Nanobody mutations at the surface of a histidine phosphatase

The surface this nanobody covers, on a histidine phosphatase from Alphaproteobacteria, is a group of helices and their neighbouring loops, where charged and polar side chains surround a few hydrophobic ones. Every structure and effect described here is computed, from predicted complexes assessed at their interface, and none is measured.

Target sequence: MDRLILLRHGKAEADSDSGEDFDRRLAPRGIRESAEMAAQLADMGFRPDVALVSPAARTRGTWESAGPAFPGAETRLDDQLYHADSGTIRRAAQAAGQSCATVMVVGHNPGLQELTIQLLIEGSAPASLVARAQRHFPPAAAAVFLFDSNGRPHFDGLFFPER

Starting nanobody: QVQLVESGGALVQPGGSLRLSCAASGFISSINVMRWYRQAPGKEREWVAGIFSLGGSTSYEDSVEGRFTISRDDARNTVYLQMNSLKPEDTAVYYCAAVQWLGPTGTLFYWGQGTQVTVSS

Modelled complex:
């Protein structure tokens, strides 16, 4: 795996018709911000070969909104990603990255935010950048990391949706 | 070993407020983040809010941001969840968790016993 893109699902409705968290759909803001984030990532050249997507309605909706920016990407729904911790997310990304260069994960906090912070620390990122990721990782936020030949992560971008 | 005790759960009307407390004891110096989770009957436990030990930055699940506030009192090793504008969908058992990062692939959790919050008219 050469590059990892971590994308938090867009803003979701507080409720679902079923009453289940799994079924909460994106709010209109979440749809717009997911598409805008994907366009920004694509313009920067951050395009996945494979997207690992949590099966929740809000993460699937995020990828549906983002997917037009990434027409060559393979979509993989992965049940393990629903509310996954940071270790589970990284293991899933590393497994997918054995067969492709760029992996995107569309998932949830706290696991995505914490993996971002852990990768920043592992890559010796400035303390100010670590603090920024700790303060703010909103819906539709994205973090990008490059991995060198020794598997060490290097920070490549942190992107927030516009208010 | 870390021990966590939650308190403050109650029955409240929609639109009401509650403050939950989580008292931590034991070997807490290695804890990276304190979190609140909630679990409604028959549903999976879901993350609500977190506060990092270093710097005290906070984070929230989208459905509670703007209504809930996590805070801590380091002198008392206690974390709070102030819940405002409560809705029926906030009904759940609320759990405090202490989270230790063992590395990018490893995480250790310590859990409290939970406190019941019921929002009903």
């Amino acid at each position: 795996m050469d590059r990892l893109i971590l994308l938090r699902h867009g803003k979701a409705e507080a409720d679902s018709d079923s009453g289940e968290d799994f079924d909460r759909r994106l709010a209109p803001r979440g749809i717009r911000e997911s598409a805008e984030m994907a366009a920004q990532l694509a313009d920067m050249g951050f395009r996945p070969d494979v997207a690992l997507v949590s099966p929740a309605a809000r993460t699937r909706g995020t990828w549906e909104s983002a997917g037009p920016a990434f027409p060559g990407a393979e979509t993989r729904l992965d049940d393990q990603l629903y509310h996954a911790d940071s270790g589970t997310i990284r293991r899933a990304a590393q497994a997918a990255g054995q067969s492709c260069a760029t992996v995107m994960v569309v998932g949830h906090n706290p696991g995505l935010q914490e993996l971002t912070i852990q990768l920043l620390i592992e890559g010796s990122a400035p303390a100010s950048l670590v603090a920024r990721a700790q303060r703010h990782f909103p819906p539709a936020a994205a973090a990008v990391f490059l991995f060198d030949s020794n598997g060490r992560p290097h920070f490549d971008g942190l992107f927030f949706p516009e208010r | 070993q870390v021990q966590l005790v939650e308190s403050g759960g109650a029955l409240v009307q929609p639109g009401g407020s509650l403050r939950l407390s989580c008292a931590a004891s034991g070997f807490i110096s290695s804890i990276n983040v304190m979190r609140w989770y909630r679990q409604a009957p028959g549903k999976e436990r879901e993350w609500v809010a977190g506060i990092f030990s270093l710097g005290g930055s906070t984070s929230y699940e989208d459905s509670v941001e703007g209504r809930f506030t996590i805070s801590r009192d380091d002198a008392r090793n206690t974390v709070y969840l102030q819940m405002n504008s409560l809705k029926p969908e906030d009904t759940a058992v609320y759990y405090c968790a202490a989270v230790q990062w063992l590395g990018p692939t490893g995480t250790l959790f310590y859990w409290g016993q939970g406190t019941q919050v019921t929002v009903s008219s």

Numbering runs sequentially along each chain, with no antibody scheme. At the start, the binder's Arg35 (CDR1), Phe52 (CDR2) and Trp101 (CDR3) converge on the target's Glu114, while framework residues reach nearby loops. Each round mutates the current lead, initially this starting design, and is compared with it.

Round 1 combines S57P in CDR2 with G103S in CDR3, and is predicted to diminish binding. Ser57 rests against the target's Gln134 and Arg135, while Gly103 has no consistent partner. Both mutations restrict the backbone and could reshape their loops, but the variant cannot be placed reliably, and neither can be blamed alone.

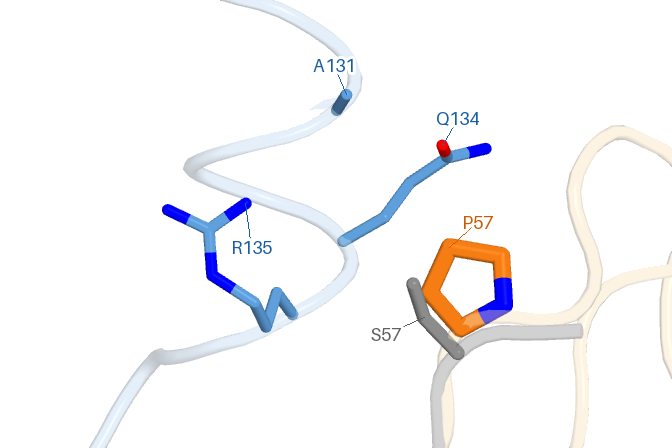
S57P beside target Ala131, Gln134 and Arg135, with the old side chain gray, the new one orange and target residues blue. Here and below, any dashes link polar atoms that lie close in one sampled model; the discussion ignores those that don't recur across predictions.

Round 2 tries S57N alone, which is predicted to boost binding. Asn57 still lies against the target's Gln134 and Arg135 and adds a hydrogen bond to Gln134, as does the backbone of the binder's Leu54. The longer amide probably reaches a partner that serine cannot. Elsewhere, binder Phe52 leaves target Gln113 and binder Glu61 loses its salt bridge to target Arg24, while a like-charge pairing of binder Glu89 with target Asp15 disappears. S57N is carried forward.

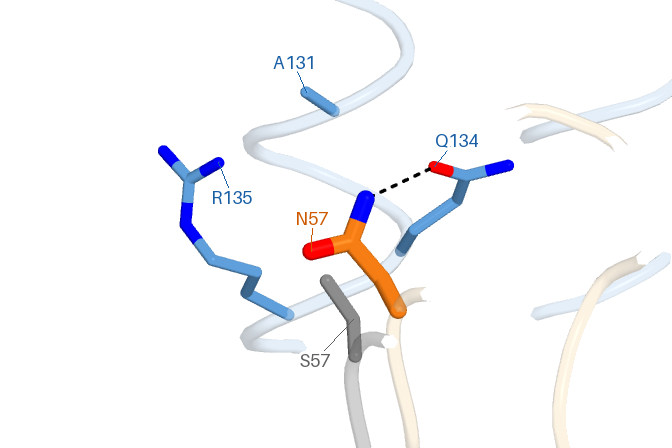
S57N with target Ala131, Gln134 and Arg135.

In round 3, L54G in CDR2 is expected to hurt. The backbone hydrogen bond from Leu54 to the target's Gln134 is lost. Glycine has the atoms to make that bond, so leucine may serve to hold the loop in a suitable shape. Leu54 stays.

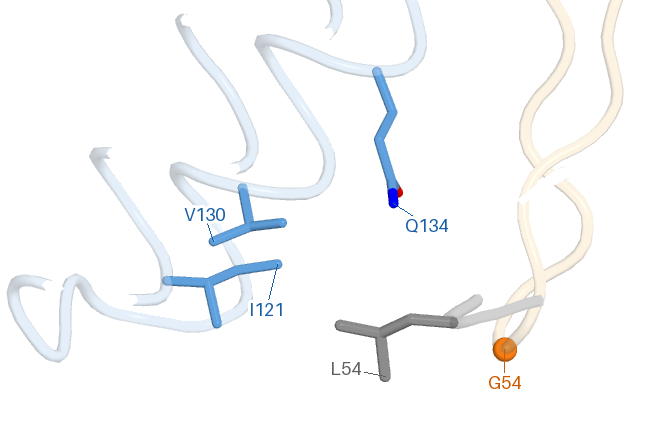
L54G with target Ile121, Val130 and Gln134.

Round 4 pairs P104G and F109V in CDR3, and the variant is predicted to bind better. Position 104 keeps its backbone hydrogen bond to the target's Arg90, while Val109 gives up the contact that Phe109 makes with target Asp85. These contacts do not explain the gain, and the credit cannot be divided. Both mutations join the current lead.

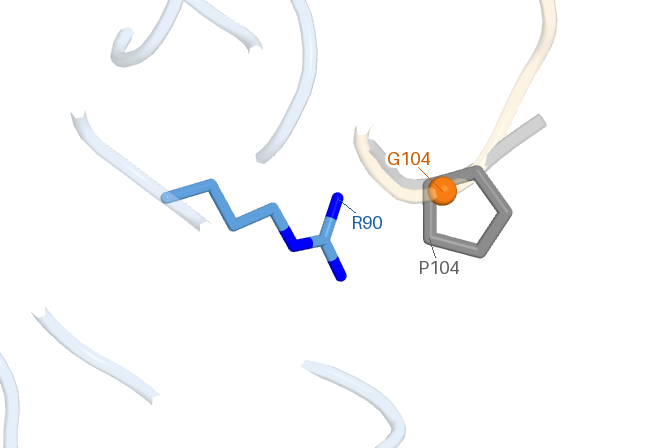
P104G with target Arg90.

Round 5, R35N in CDR1, is predicted to diminish binding sharply. Arg35 lies against the target's Pro110 and forms a salt bridge with its Glu114. Asparagine is shorter and neutral, so it probably lacks both the reach and the charge for this spot. No dependable binding geometry emerges, and Arg35 stays.

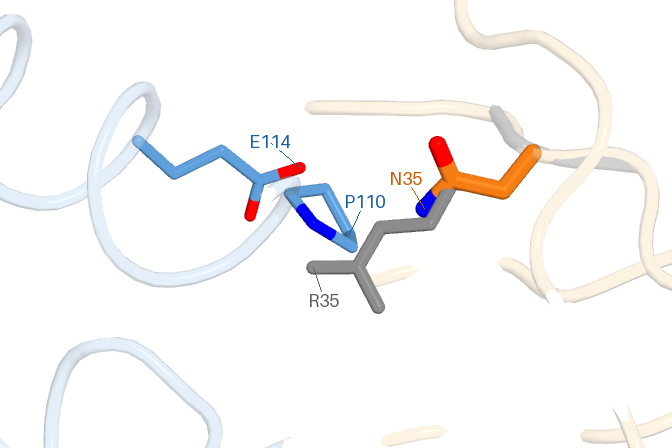
R35N overlaid on the lead's pose, with target Pro110 and Glu114.

Round 6 brings N57F in CDR2 and T105P in CDR3, which together are expected to hurt badly. Phe57 touches the target's Ala131, Gln134 and Arg135 but loses the hydrogen bond to Gln134. Pro105 preserves threonine's contacts with target Arg90 and Arg91, including the backbone hydrogen bond to Arg91. The binder's Trp47 and Phe52 gain some packing, while its Glu61 comes near the similarly charged target Asp21. The lost bond, charge repulsion or a stiffer CDR3 could each contribute. Neither mutation is kept.

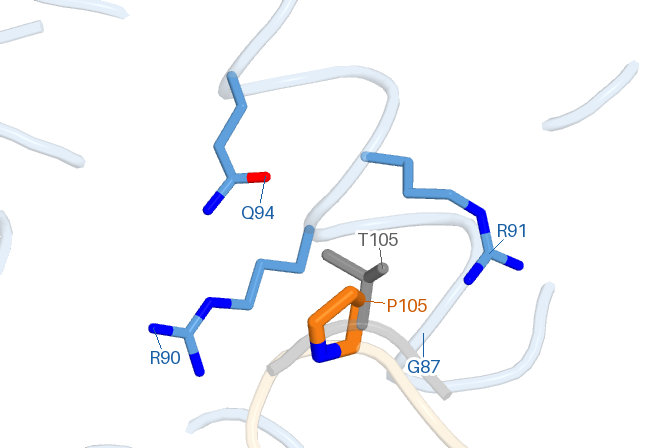
T105P with target Gly87, Arg90, Arg91 and Gln94.

With V33R in CDR1, round 7 is predicted to bind much worse. Val33 only grazes the target's Glu114. An arginine there might seem to offer another salt bridge, yet the variant has no trustworthy placement. It may crowd a spot that the binder's Arg35 already supplies with positive charge. Val33 remains.

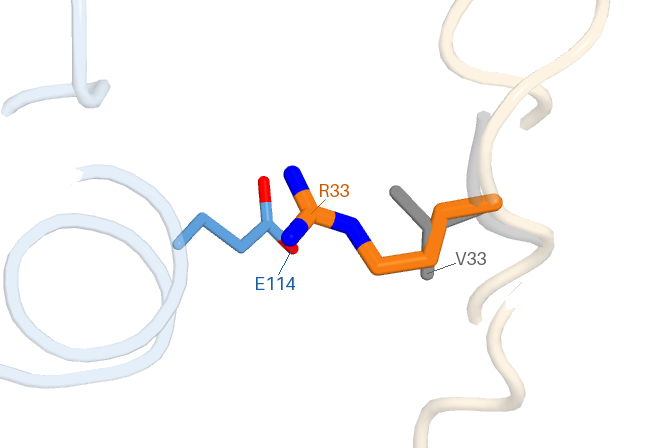
V33R overlaid on the lead's pose, with target Glu114.

Round 8 tests R35I, and it is expected to hurt severely. Isoleucine could in principle cover the target's Pro110, but it cannot pair with Glu114, and the modelled complex is uncertain. With both a polar and a hydrophobic replacement faring poorly, arginine's length and charge look important, and it is retained.

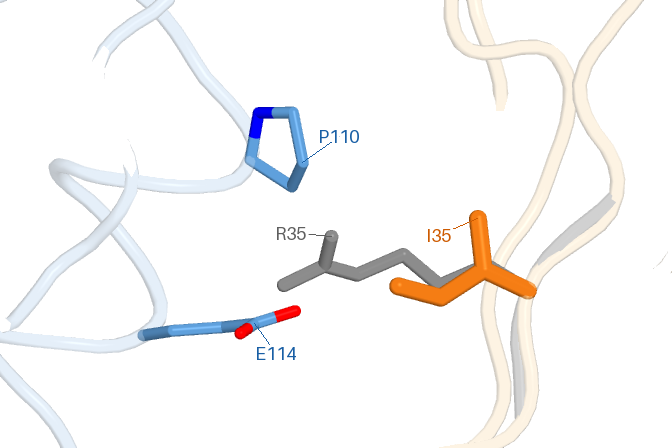
R35I overlaid on the lead's pose, with target Pro110 and Glu114.

Round 9 joins F52P in CDR2 with G104Y in CDR3 and is predicted to diminish binding greatly. In the current lead, Phe52 covers the target's Glu114, Ile117 and Gln134, and the Gly104 backbone bonds to target Arg90. Proline removes the aromatic face, while tyrosine adds bulk where there is none. Either could explain why no clear binding mode appears, and both are dropped.

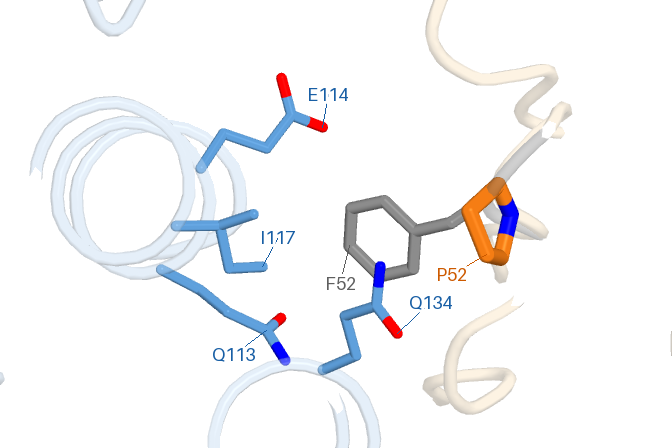
F52P overlaid on the lead's pose, with target Gln113, Glu114, Ile117 and Gln134.

In round 10, S59L in CDR2 and T107S in CDR3 give a variant predicted to bind far worse. Ser59 brushes the target's Gln113 and Gln134, and Thr107 hydrogen bonds to target Ser86. Leucine may be too bulky beside those glutamines, but the new structure is too uncertain to show this, and the mutations are not tested separately. The current lead stands.

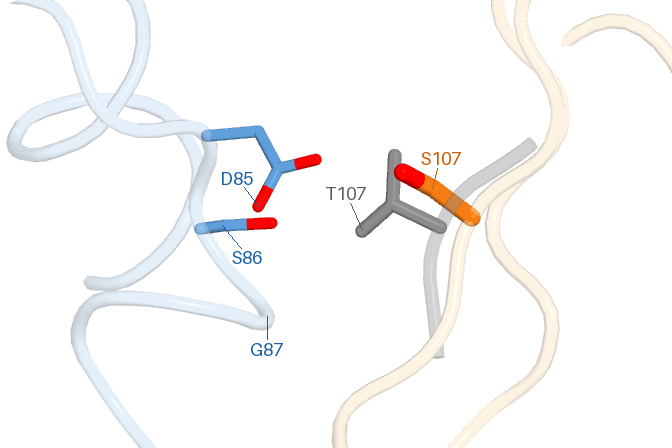
T107S with target Asp85, Ser86 and Gly87.

Round 11 makes W101N and G106Q in CDR3, a pair expected to hurt considerably. Trp101 hydrogen bonds to the target's Glu114 and spreads across that residue, Ile117 and Gln118, whereas Gly106 just skims target Arg91. Asparagine cannot replace such a broad ring, which is a plausible cause, though glutamine might also distort the loop. The variant's contacts cannot be read with confidence, and it is set aside.

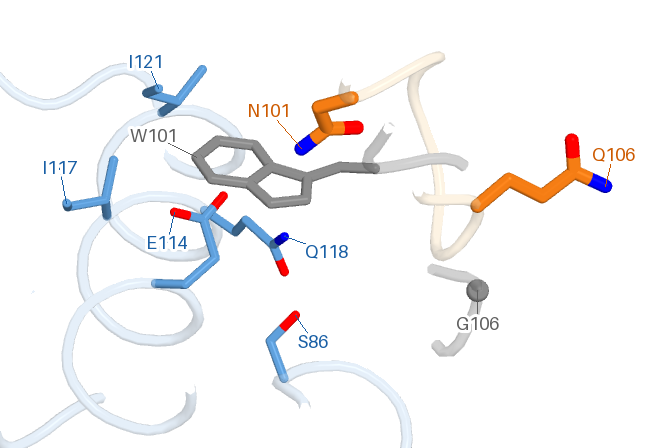
W101N and G106Q with target Ser86, Glu114, Ile117, Gln118 and Ile121.

Round 12, F52M alone, is predicted to bind much worse. Methionine is hydrophobic, yet it yields no convincing complex. The patch formed by the target's Glu114, Ile117 and Gln134 seems to need a flat, rigid ring, for which a flexible chain is a poor substitute. Phe52 stays.

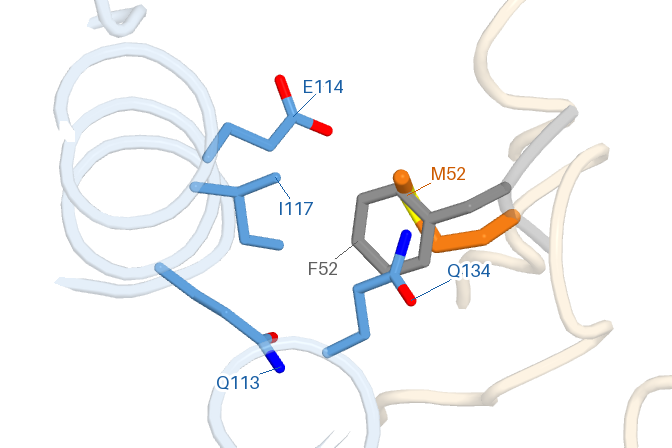
F52M with target Gln113, Glu114, Ile117 and Gln134.

Round 13 introduces N57Y, and predicted binding is about unchanged. Tyr57 keeps contact with the target's Gln134 and Arg135, extends to Ala131, and trades the hydrogen bond with Gln134 for one with Arg135. Binder Phe52 also regains target Gln113. The exchange appears roughly even, so the current lead keeps Asn57.

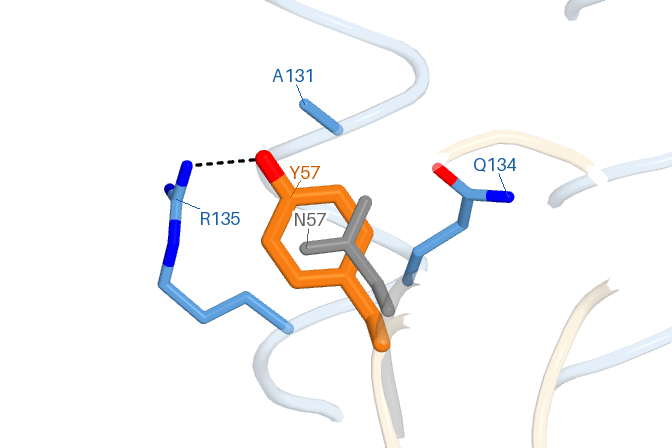
N57Y with target Ala131, Gln134 and Arg135.

In round 14, F52D is predicted to diminish binding steeply. Aspartate removes the ring that covers the target's Ile117 and would put a negative charge beside its Glu114. Both effects are likely unfavorable, although there is no reliable structure in which to check them. Phe52 is again retained.

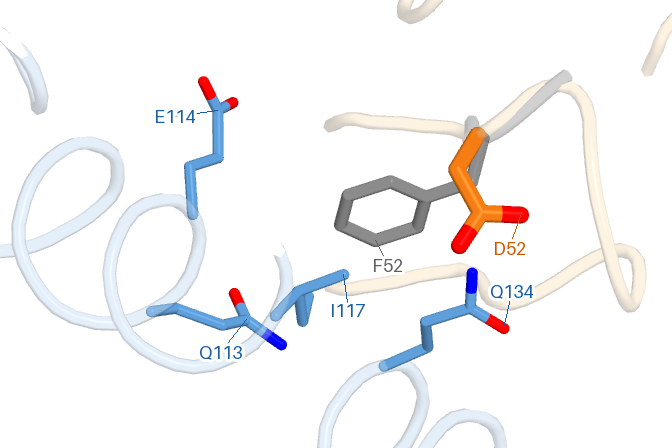
F52D overlaid on the lead's pose, with target Gln113, Glu114, Ile117 and Gln134.

Round 15 makes T107V in CDR3, which is expected to help. Threonine's hydrogen bond to the target's Ser86 gives way to light contact with Asp85, Ser86 and Gly87, so the contacts offer no obvious reason. Valine keeps the branched shape with a methyl in place of the hydroxyl, and perhaps the old bond does not repay the cost of stripping water from that hydroxyl. T107V is carried forward.

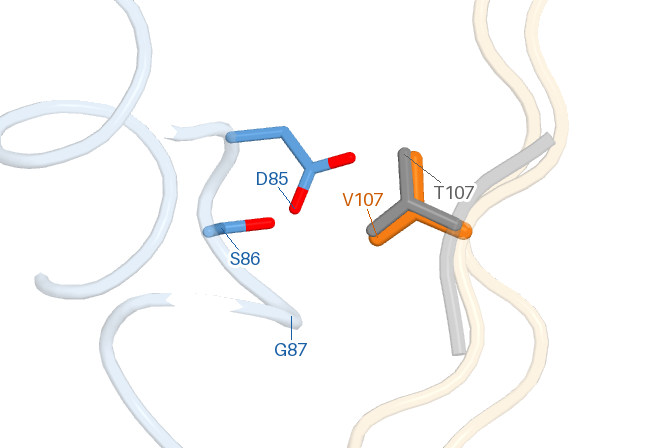
T107V with target Asp85, Ser86 and Gly87.

Round 16 tries N57Y with Val107 now present, and the variant is predicted to bind about as well as the current lead. Tyrosine again reaches the target's Ala131 and bonds to Arg135 instead of Gln134. Asn57 stays. This tolerance for a ring suggests that bulk at position 57 does not alone explain round 6, leaving the missing hydroxyl or Pro105 as candidates.

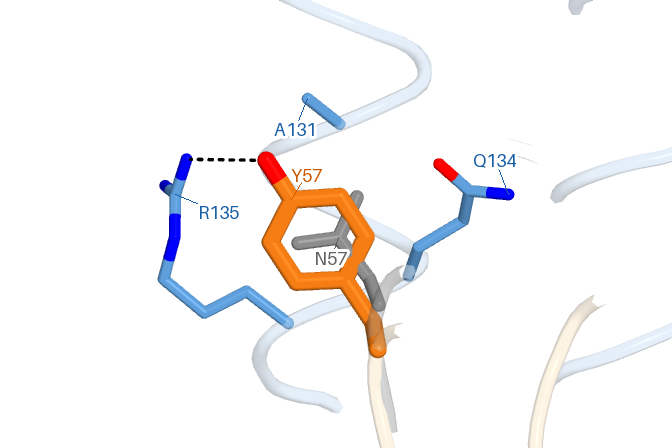
N57Y beside target Ala131, Gln134 and Arg135.

The best design overall is the round 15 variant, carrying S57N, P104G, T107V and F109V. It is predicted to bind far better than the start, with a confidently modelled interface.

Final nanobody: QVQLVESGGALVQPGGSLRLSCAASGFISSINVMRWYRQAPGKEREWVAGIFSLGGNTSYEDSVEGRFTISRDDARNTVYLQMNSLKPEDTAVYYCAAVQWLGGTGVLVYWGQGTQVTVSS

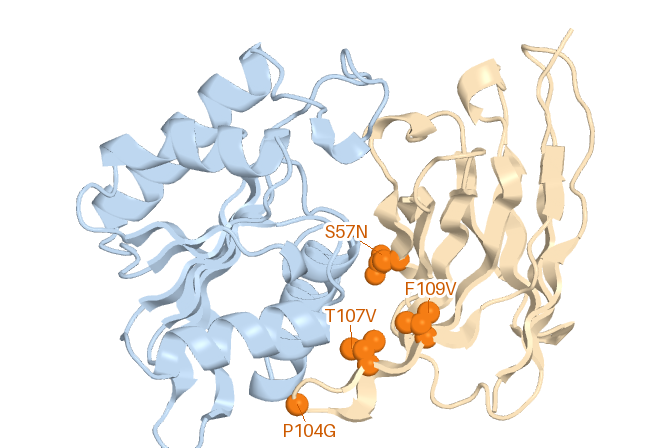
The final complex, with the target pale blue, the binder pale orange and side chains that differ from the start as orange spheres.

The predictions favor a binder built around the target's Glu114 and the nearby Pro110 and Ile117. That means a long, positive Arg35 for the salt bridge, an aromatic Phe52 and a compact Val33, with Trp101 supplying both a broad ring and a hydrogen bond. At binder position 57, they favor a side chain that can hydrogen bond to target Gln134 or Arg135, with asparagine and tyrosine about equal, and Leu54 kept alongside. In CDR3, the backbones of Gly104 and Thr105 engage target Arg90 and Arg91, valine is preferred to threonine at 107, and Gly104 and Val109 are supported only as a pair.

The clearest things to avoid, by these predictions, are neutral replacements for Arg35, loss of the ring at 52, arginine at 33 and glycine at 54. The prolines tried at 57 and 105, leucine at 59 and asparagine at 101 also deserve caution, though each fares poorly in the company of another mutation and is never tested alone.